# A nanobody against the phosphatase NudJ

An isoleucine near the end of a C-terminal helix marks this site on NudJ, a phosphatase from Gammaproteobacteria. Aromatic and charged side chains surround it.

Target sequence: MIATIAQDSPRWRPNATVAAVIADGDRFLLVEESDPSTGATVFNQPAGHLEPGEGLIAAVEREVLEETRWHCHVSNYLGVALYTGGNGVTYLRHTFVATALTHDPTKALDPSIIAVHWFSLDEIRHRSQQLRSPLVYKAIEQFIKGQWAPLSLVVDL

Starting nanobody: EVQLVESGGGLVQAGGSLGLSCSASGLLIRFLYMGWYRQAPGKQREFVARISYAGSTEYADTVKGRFTISRDNAKNTVYLQMNSLKPEDTAVYYCSSSLFLDDTYWGQGTLVTVSS

Folding the sequences together gives this model.
Amino acid sequence: MIATIAQDSPRWRPNATVAAVIADGDRFLLVEESDPSTGATVFNQPAGHLEPGEGLIAAVEREVLEETRWHCHVSNYLGVALYTGGNGVTYLRHTFVATALTHDPTKALDPSIIAVHWFSLDEIRHRSQQLRSPLVYKAIEQFIKGQWAPLSLVVDL
Amino acid sequence: EVQLVESGGGLVQAGGSLGLSCSASGLLIRFLYMGWYRQAPGKQREFVARISYAGSTEYADTVKGRFTISRDNAKNTVYLQMNSLKPEDTAVYYCSSSLFLDDTYWGQGTLVTVSS
Repeated sequence: MIATIAQDSPRWRPNATVAAVIADGDRFLLVEESDPSTGATVFNQPAGHLEPGEGLIAAVEREVLEETRWHCHVSNYLGVALYTGGNGVTYLRHTFVATALTHDPTKALDPSIIAVHWFSLDEIRHRSQQLRSPLVYKAIEQFIKGQWAPLSLVVDL
Repeated sequence: EVQLVESGGGLVQAGGSLGLSCSASGLLIRFLYMGWYRQAPGKQREFVARISYAGSTEYADTVKGRFTISRDNAKNTVYLQMNSLKPEDTAVYYCSSSLFLDDTYWGQGTLVTVSS
């Protein structure tokens, strides 16, 4: 009997993503984006997939710049959230606390981004049916509760 | 852990003034509405004042013009200045906030007694 190579299902794995909670005064930086599967407008923190060879903090800085045109400083780790969406995809989303530094209006926005907003918590609640996922609310809740961990918990080797 | 801690209560004569404060920990108030409520003996808790994250204020009719709510987000603290106090203002005063619909936080209360 010859063992069959590569006929087993690939190992299941979640999608590793990063996100940033960025506040200024009483407002949070959110992106308005188009959901490619439905065409609906949704709101999210600046977020995206970790790329091969990329450190987690560098990934956050890249996604914030690409999606909002803001350079940022990452100051804290907010934690990891596990979420399986309606499409069956499971996300491991690592969320960070960051501060917006300078705006670069010359940077092209990621084509999926419709607009960039500074919303109060009340404005976010008003748009609750348009949030990309429960992770958007959870990240803001953790931030407002001061659940900010030191970046030393995040090891980039 | 979220904690709201009121202070500044005491005994005061009618016509006098008293300032209350509410110190928050485990919750960044700069994003939130903050409120004061009171409960007199034998009565239900009633709304007194509310302040939005942007500084807009709302007052119960019974205290309008006499009480002033304010906030200091840097100190994570909310205040209630009570002037022209009446015996009817005698109550335990509670600080409150809501993060989401089902997450209302209350302090332990501070007693205000207004004597005739």

All structures here are models, and every effect on binding is computed from them rather than measured. Residues are numbered sequentially along each chain, not by an antibody scheme.

In the starting design, the binder's L28, F31 and L32 (CDR1) and L99 (CDR3) gather around the target's I144. CDR3 also reaches the target's R125, Y137 and E141, while CDR2 lies by its D26, S120 and D122. Substitutions are always in the binder, and each mutant is compared with the parent, the best design so far.

## CDR3 along the target helices

The L99F variant is predicted to bind less strongly. The parent's L99 lies against the target's E141, I144 and K145, and its backbone hydrogen-bonds to R125. With phenylalanine the model finds no reliable placement, so there are no new contacts to compare. A rigid ring may be too bulky here.

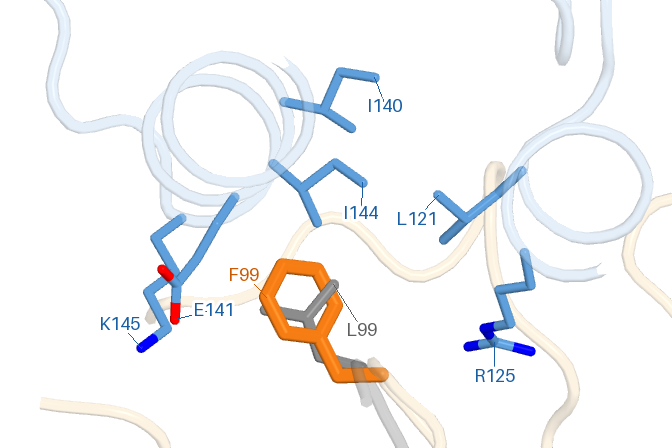
L99F near the target's R125, E141, I144 and K145, with the old side chain in gray, the new one in orange and target residues in blue. Here and below, any dashes link polar atoms that lie close in one sampled model; the description keeps to bonds found in a majority of the models.

F100L makes little difference to predicted binding. Leucine rests against the target's Y137 and E141 just as phenylalanine does, which suggests that these contacts do not need an aromatic ring. The parent stays.

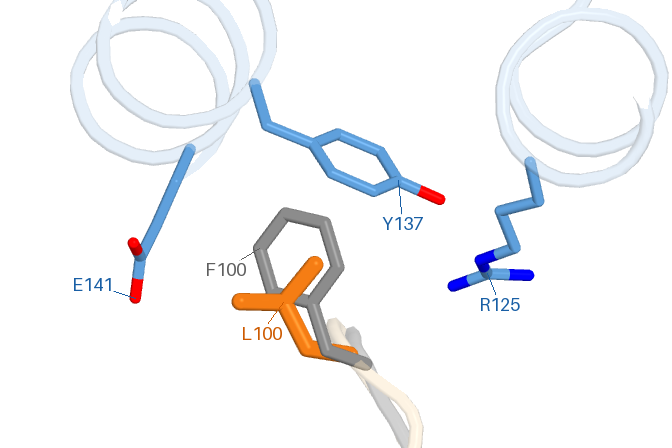
F100L beside the target's R125, Y137 and E141.

## The loops around the target's I144

Expected effect on affinity, L28N: strongly detrimental. The binder's L28 holds the target's I144 through both side-chain packing and a backbone-to-backbone hydrogen bond. Asparagine could in principle keep that bond, yet the complex no longer models convincingly. A polar amide is probably a poor partner for isoleucine.

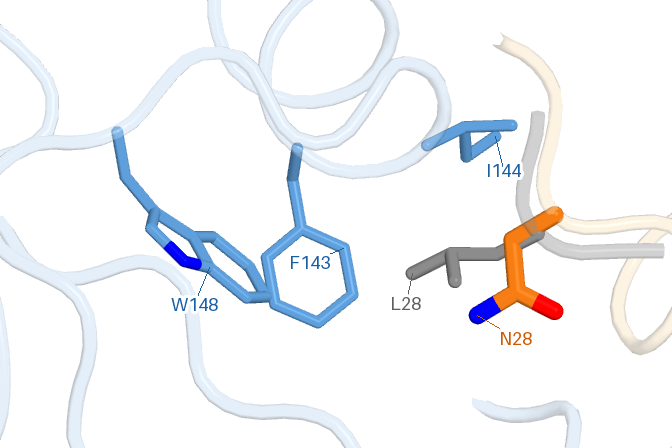
L28N with the target's F143, I144 and W148.

The L32N/Y33P/D103R mutant looks like a large step backward in the predictions. In the parent, L32 contacts the target's I144, Y33 grazes D122, and D103 sits near the like-charged E141. The mutant has no dependable binding geometry. Arginine might relieve the repulsion, but asparagine removes a nonpolar contact and proline constrains the backbone, and their effects cannot be separated.

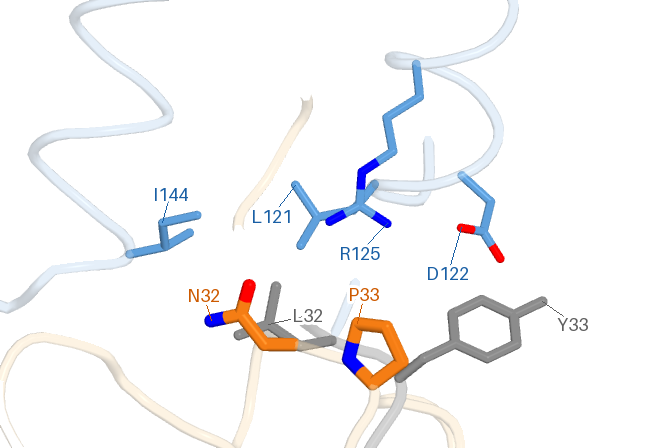
L32N and Y33P near the target's L121, D122, R125 and I144.

With L28W installed, the nanobody is predicted to be a far inferior binder. Leucine's packing and backbone bond with the target's I144 give way to an uncertain placement. Since both asparagine and tryptophan fare badly, the position seems to need moderate size as well as nonpolar character.

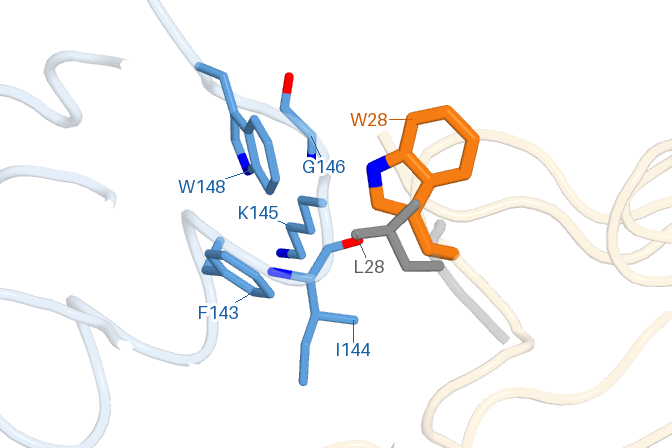
L28W among the target's F143, I144, K145, G146 and W148.

The Y105S variant is expected to bind less strongly. Y105, at the end of CDR3, only brushes the target's K145, yet serine leaves the docking unresolved. That faint contact does not explain the loss, though the ring may support the binder's own loop.

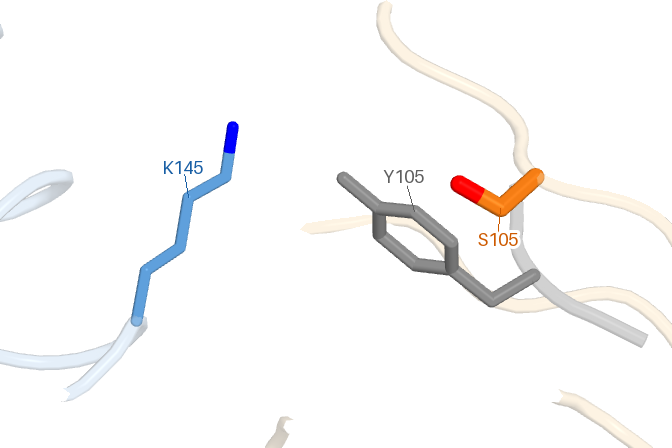
Y105S near the target's K145.

L99I improves predicted binding and joins the parent. Isoleucine keeps the backbone hydrogen bond to the target's R125 and the packing against E141, I144 and K145. The unchanged contacts do not account for the gain, but an aliphatic side chain appears to suit this spot better than a ring.

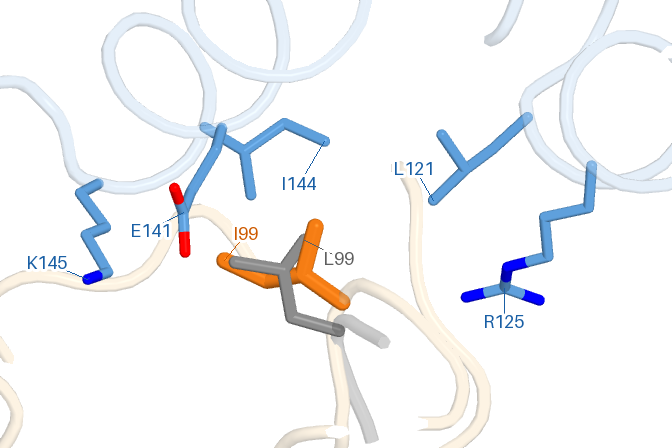
L99I with the target's L121, R125, E141, I144 and K145.

Modelled effect on affinity, G26I: detrimental. The binder's G26 lightly touches the target's I144 and K145. Isoleucine adds a glancing contact with G146, and the binder's L28 now reaches F143, so lost contacts are not the explanation. The loop may depend on glycine's backbone freedom.

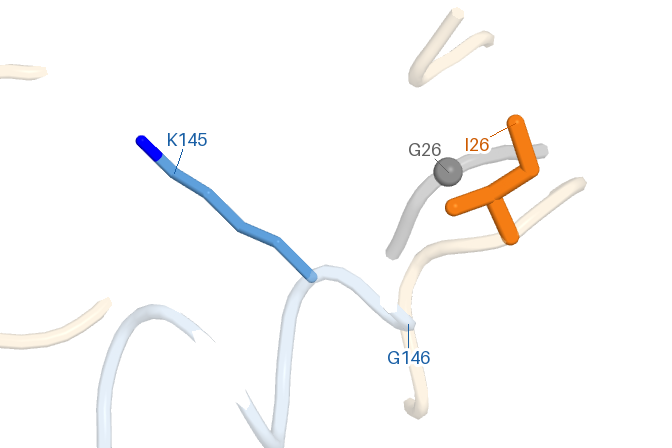
G26I beside the target's K145 and G146.

## The target loop at G25 and D26

The Y53S mutant looks like a large improvement in the predictions and becomes the parent. Tyrosine in CDR2 spreads across the target's D26, S120 and D122. Serine touches only D26, but forms a hydrogen bond with it. A small hydroxyl side chain plausibly suits this acidic, polar edge better than a bulky ring, even with less surface in contact.

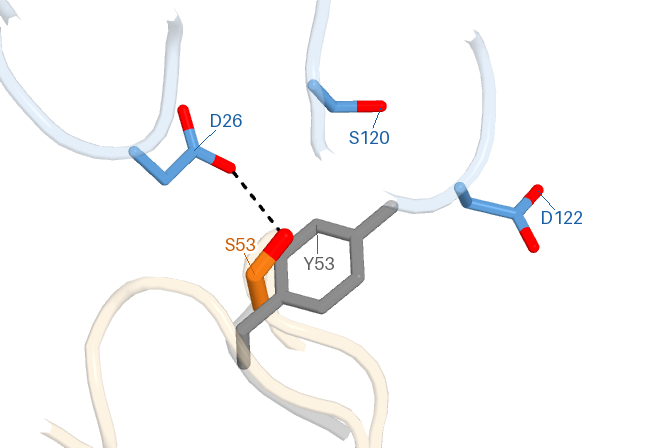
Y53S with the target's D26, S120 and D122.

With G26E/R30S/F31W installed, the nanobody is expected to be a much poorer binder. In the parent, R30 hydrogen-bonds to the backbone of the target's G25, and F31 nestles among the target's A23, D26, F28, F143 and I144. S30 makes no lasting contact, while W31 takes over the G25 bond but loses A23, and E26 only skims K145. The binder's L28 gains the target's G146, but S53 loses D26 altogether. The larger ring may displace the loops, although no substitution can be blamed alone.

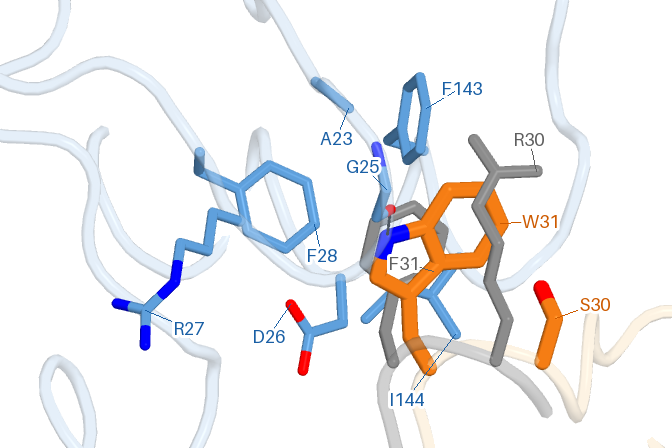
F31W and R30S near the target's A23, G25, D26, F28, F143 and I144.

The R30G/F31G/S98Y variant is predicted to bind far less strongly. The glycines remove the arginine that bonds to the target's G25 and the ring that fills the neighbouring hydrophobic patch. Tyrosine adds bulk where the backbone of S98 bonds to the target's R125. No trustworthy complex emerges, and any of these changes could contribute.

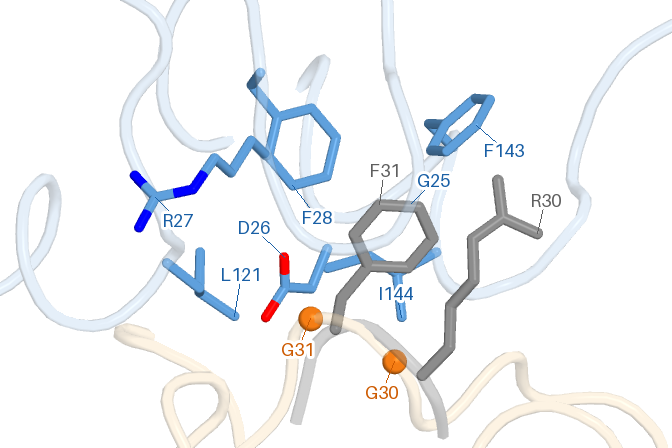
F31G and R30G near the target's G25, D26, F28, F143 and I144.

## CDR3 and the target's R125

L28I/S98E/F100S improves predicted binding, and all three substitutions carry forward. I28 preserves the packing and backbone bond with the target's I144. E98 trades serine's backbone hydrogen bond to R125 for a salt bridge with it. F100, which in this parent lies against the target's L121, R125, Y137 and I140, gives way to a serine whose backbone bonds to R125.

The rest of CDR3 adjusts too. The binder's I99 gains a backbone bond to the target's Y137, L101 settles against R125 and S128, and D103 is no longer close to E141. Better charge pairing and a reseated loop are plausible reasons for the gain, but the credit belongs to the set.

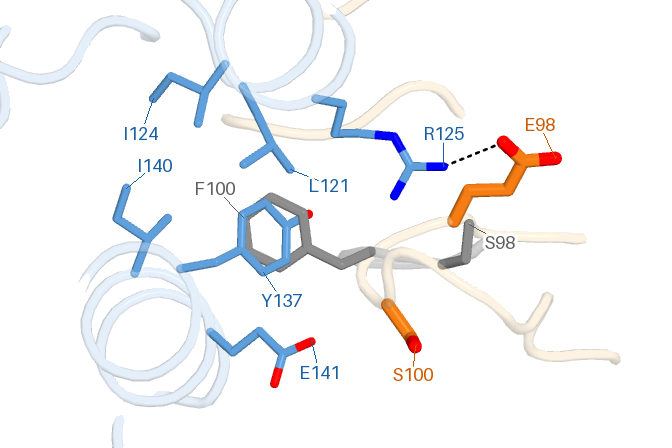
F100S and S98E with the target's L121, R125, Y137, I140 and E141.

## Between the target's L121 and I144, and the edge of CDR2

Predicted effect on affinity, L32M: detrimental. Methionine keeps leucine's contact with the target's I144 and also reaches L121. The extra reach brings no benefit, perhaps because a flexible chain fits less snugly than a branched one.

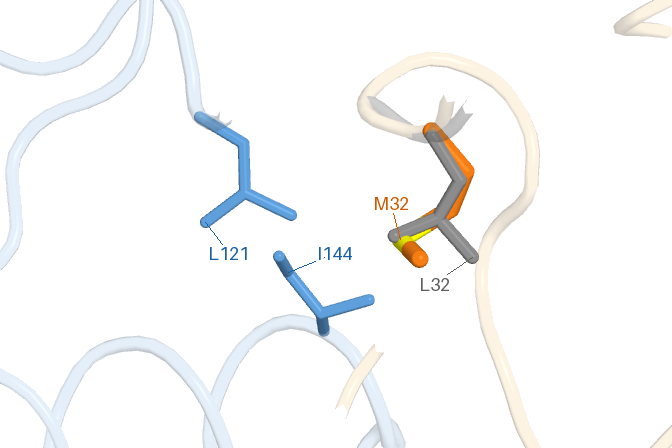
L32M with the target's L121 and I144.

The S56T mutant looks like a wash in the predictions. Neither serine nor threonine at this CDR2 position touches the target consistently, so the added methyl group has little to act on. The parent keeps serine.

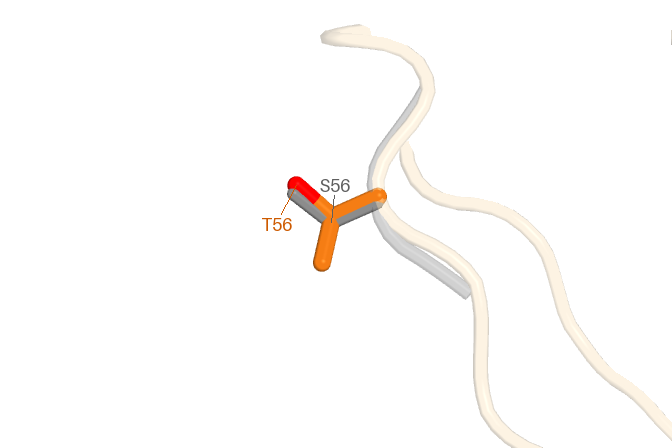
S56T, with no target residue close enough to be drawn.

With L32D installed, the nanobody is modelled as a far inferior binder. Aspartate loses the target's I144 and only grazes L121, and the binder's I99 loses its backbone bond to R125. A carboxylate is probably costly beside these nonpolar side chains, and the disturbance appears to spread to CDR3.

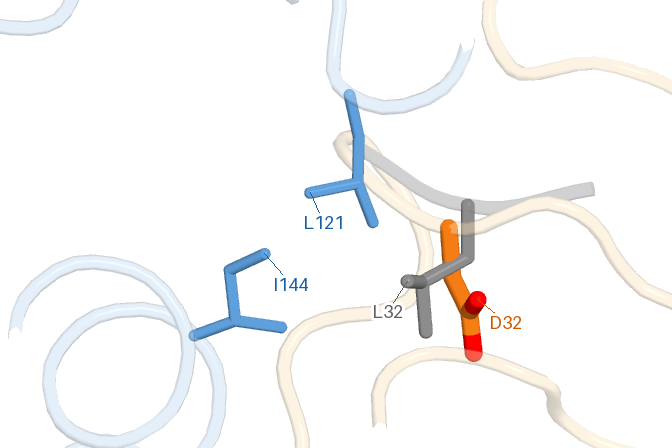
L32D near the target's L121 and I144.

## CDR1 and CDR3 together

The L27V/Y33S/I99L variant is predicted to bind more strongly and becomes the parent. The binder's L27 only skims the target's I144 and K145, whereas V27 sits firmly against I144. S33 retains just a trace of tyrosine's contact with D122. L99 keeps isoleucine's packing and its backbone bonds to the target's R125 and Y137. Closer packing by valine may help, but no substitution is isolated. In particular, the result does not show that leucine is better at 99, where isoleucine won the earlier direct comparison.

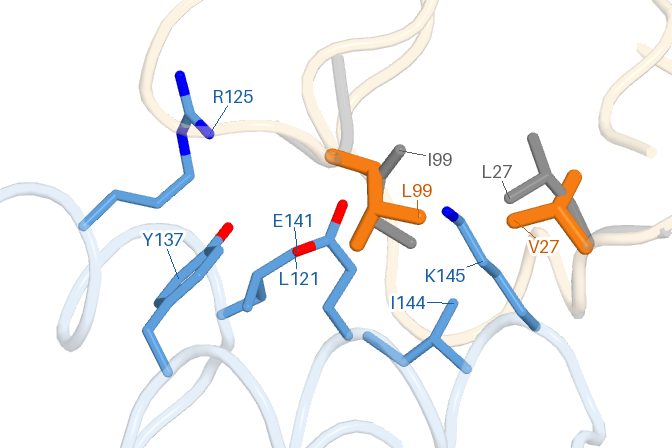
I99L and L27V with the target's R125, Y137, E141, I144 and K145.

## What the target wants

The best design overall carries L27V/L28I/Y33S/Y53S/S98E/F100S, with position 99 back at leucine. Its interface is modelled with confidence, and it is predicted to bind far better than the starting nanobody.

Final nanobody: EVQLVESGGGLVQAGGSLGLSCSASGVIIRFLSMGWYRQAPGKQREFVARISSAGSTEYADTVKGRFTISRDNAKNTVYLQMNSLKPEDTAVYYCSSELSLDDTYWGQGTLVTVSS

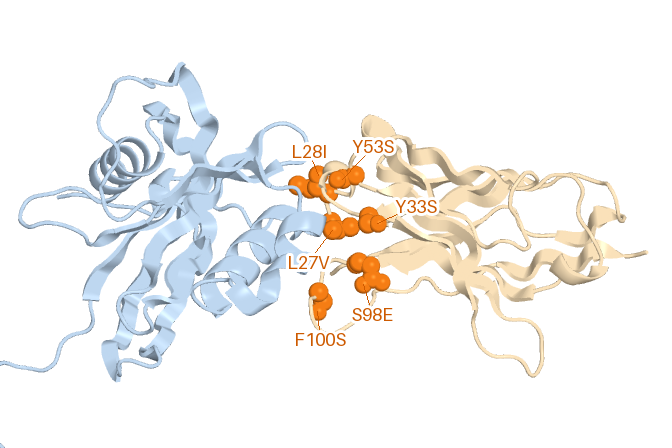
The whole final complex, with the target in pale blue, the binder in pale orange and side chains that differ from the start as orange spheres.

The predictions favor a collar of medium-sized aliphatic side chains around the target's I144: valine at binder position 27, leucine or isoleucine at 28 and 99, and leucine at 32. Position 28 also supplies a backbone hydrogen bond. The best designs keep F31 in the patch formed by the target's A23, F28 and F143, and R30 bonded to its G25, although these two binder residues are only ever changed together.

Around that core, the predictions favor matched polar contacts. Serine at binder position 53 bonds to the target's D26. The favored CDR3 pairs E98 with the target's R125, offers backbone hydrogen bonds from 99 and 100, and lays L101 against R125, S128 and Y137. Position 100 needs no ring, and 56 accepts serine or threonine.

The predictions argue against large rings at binder positions 28, 53 and 99, polar or charged side chains at 28 and 32, and methionine at 32. They also favor keeping G26 and Y105, even though both make only faint contact with the target.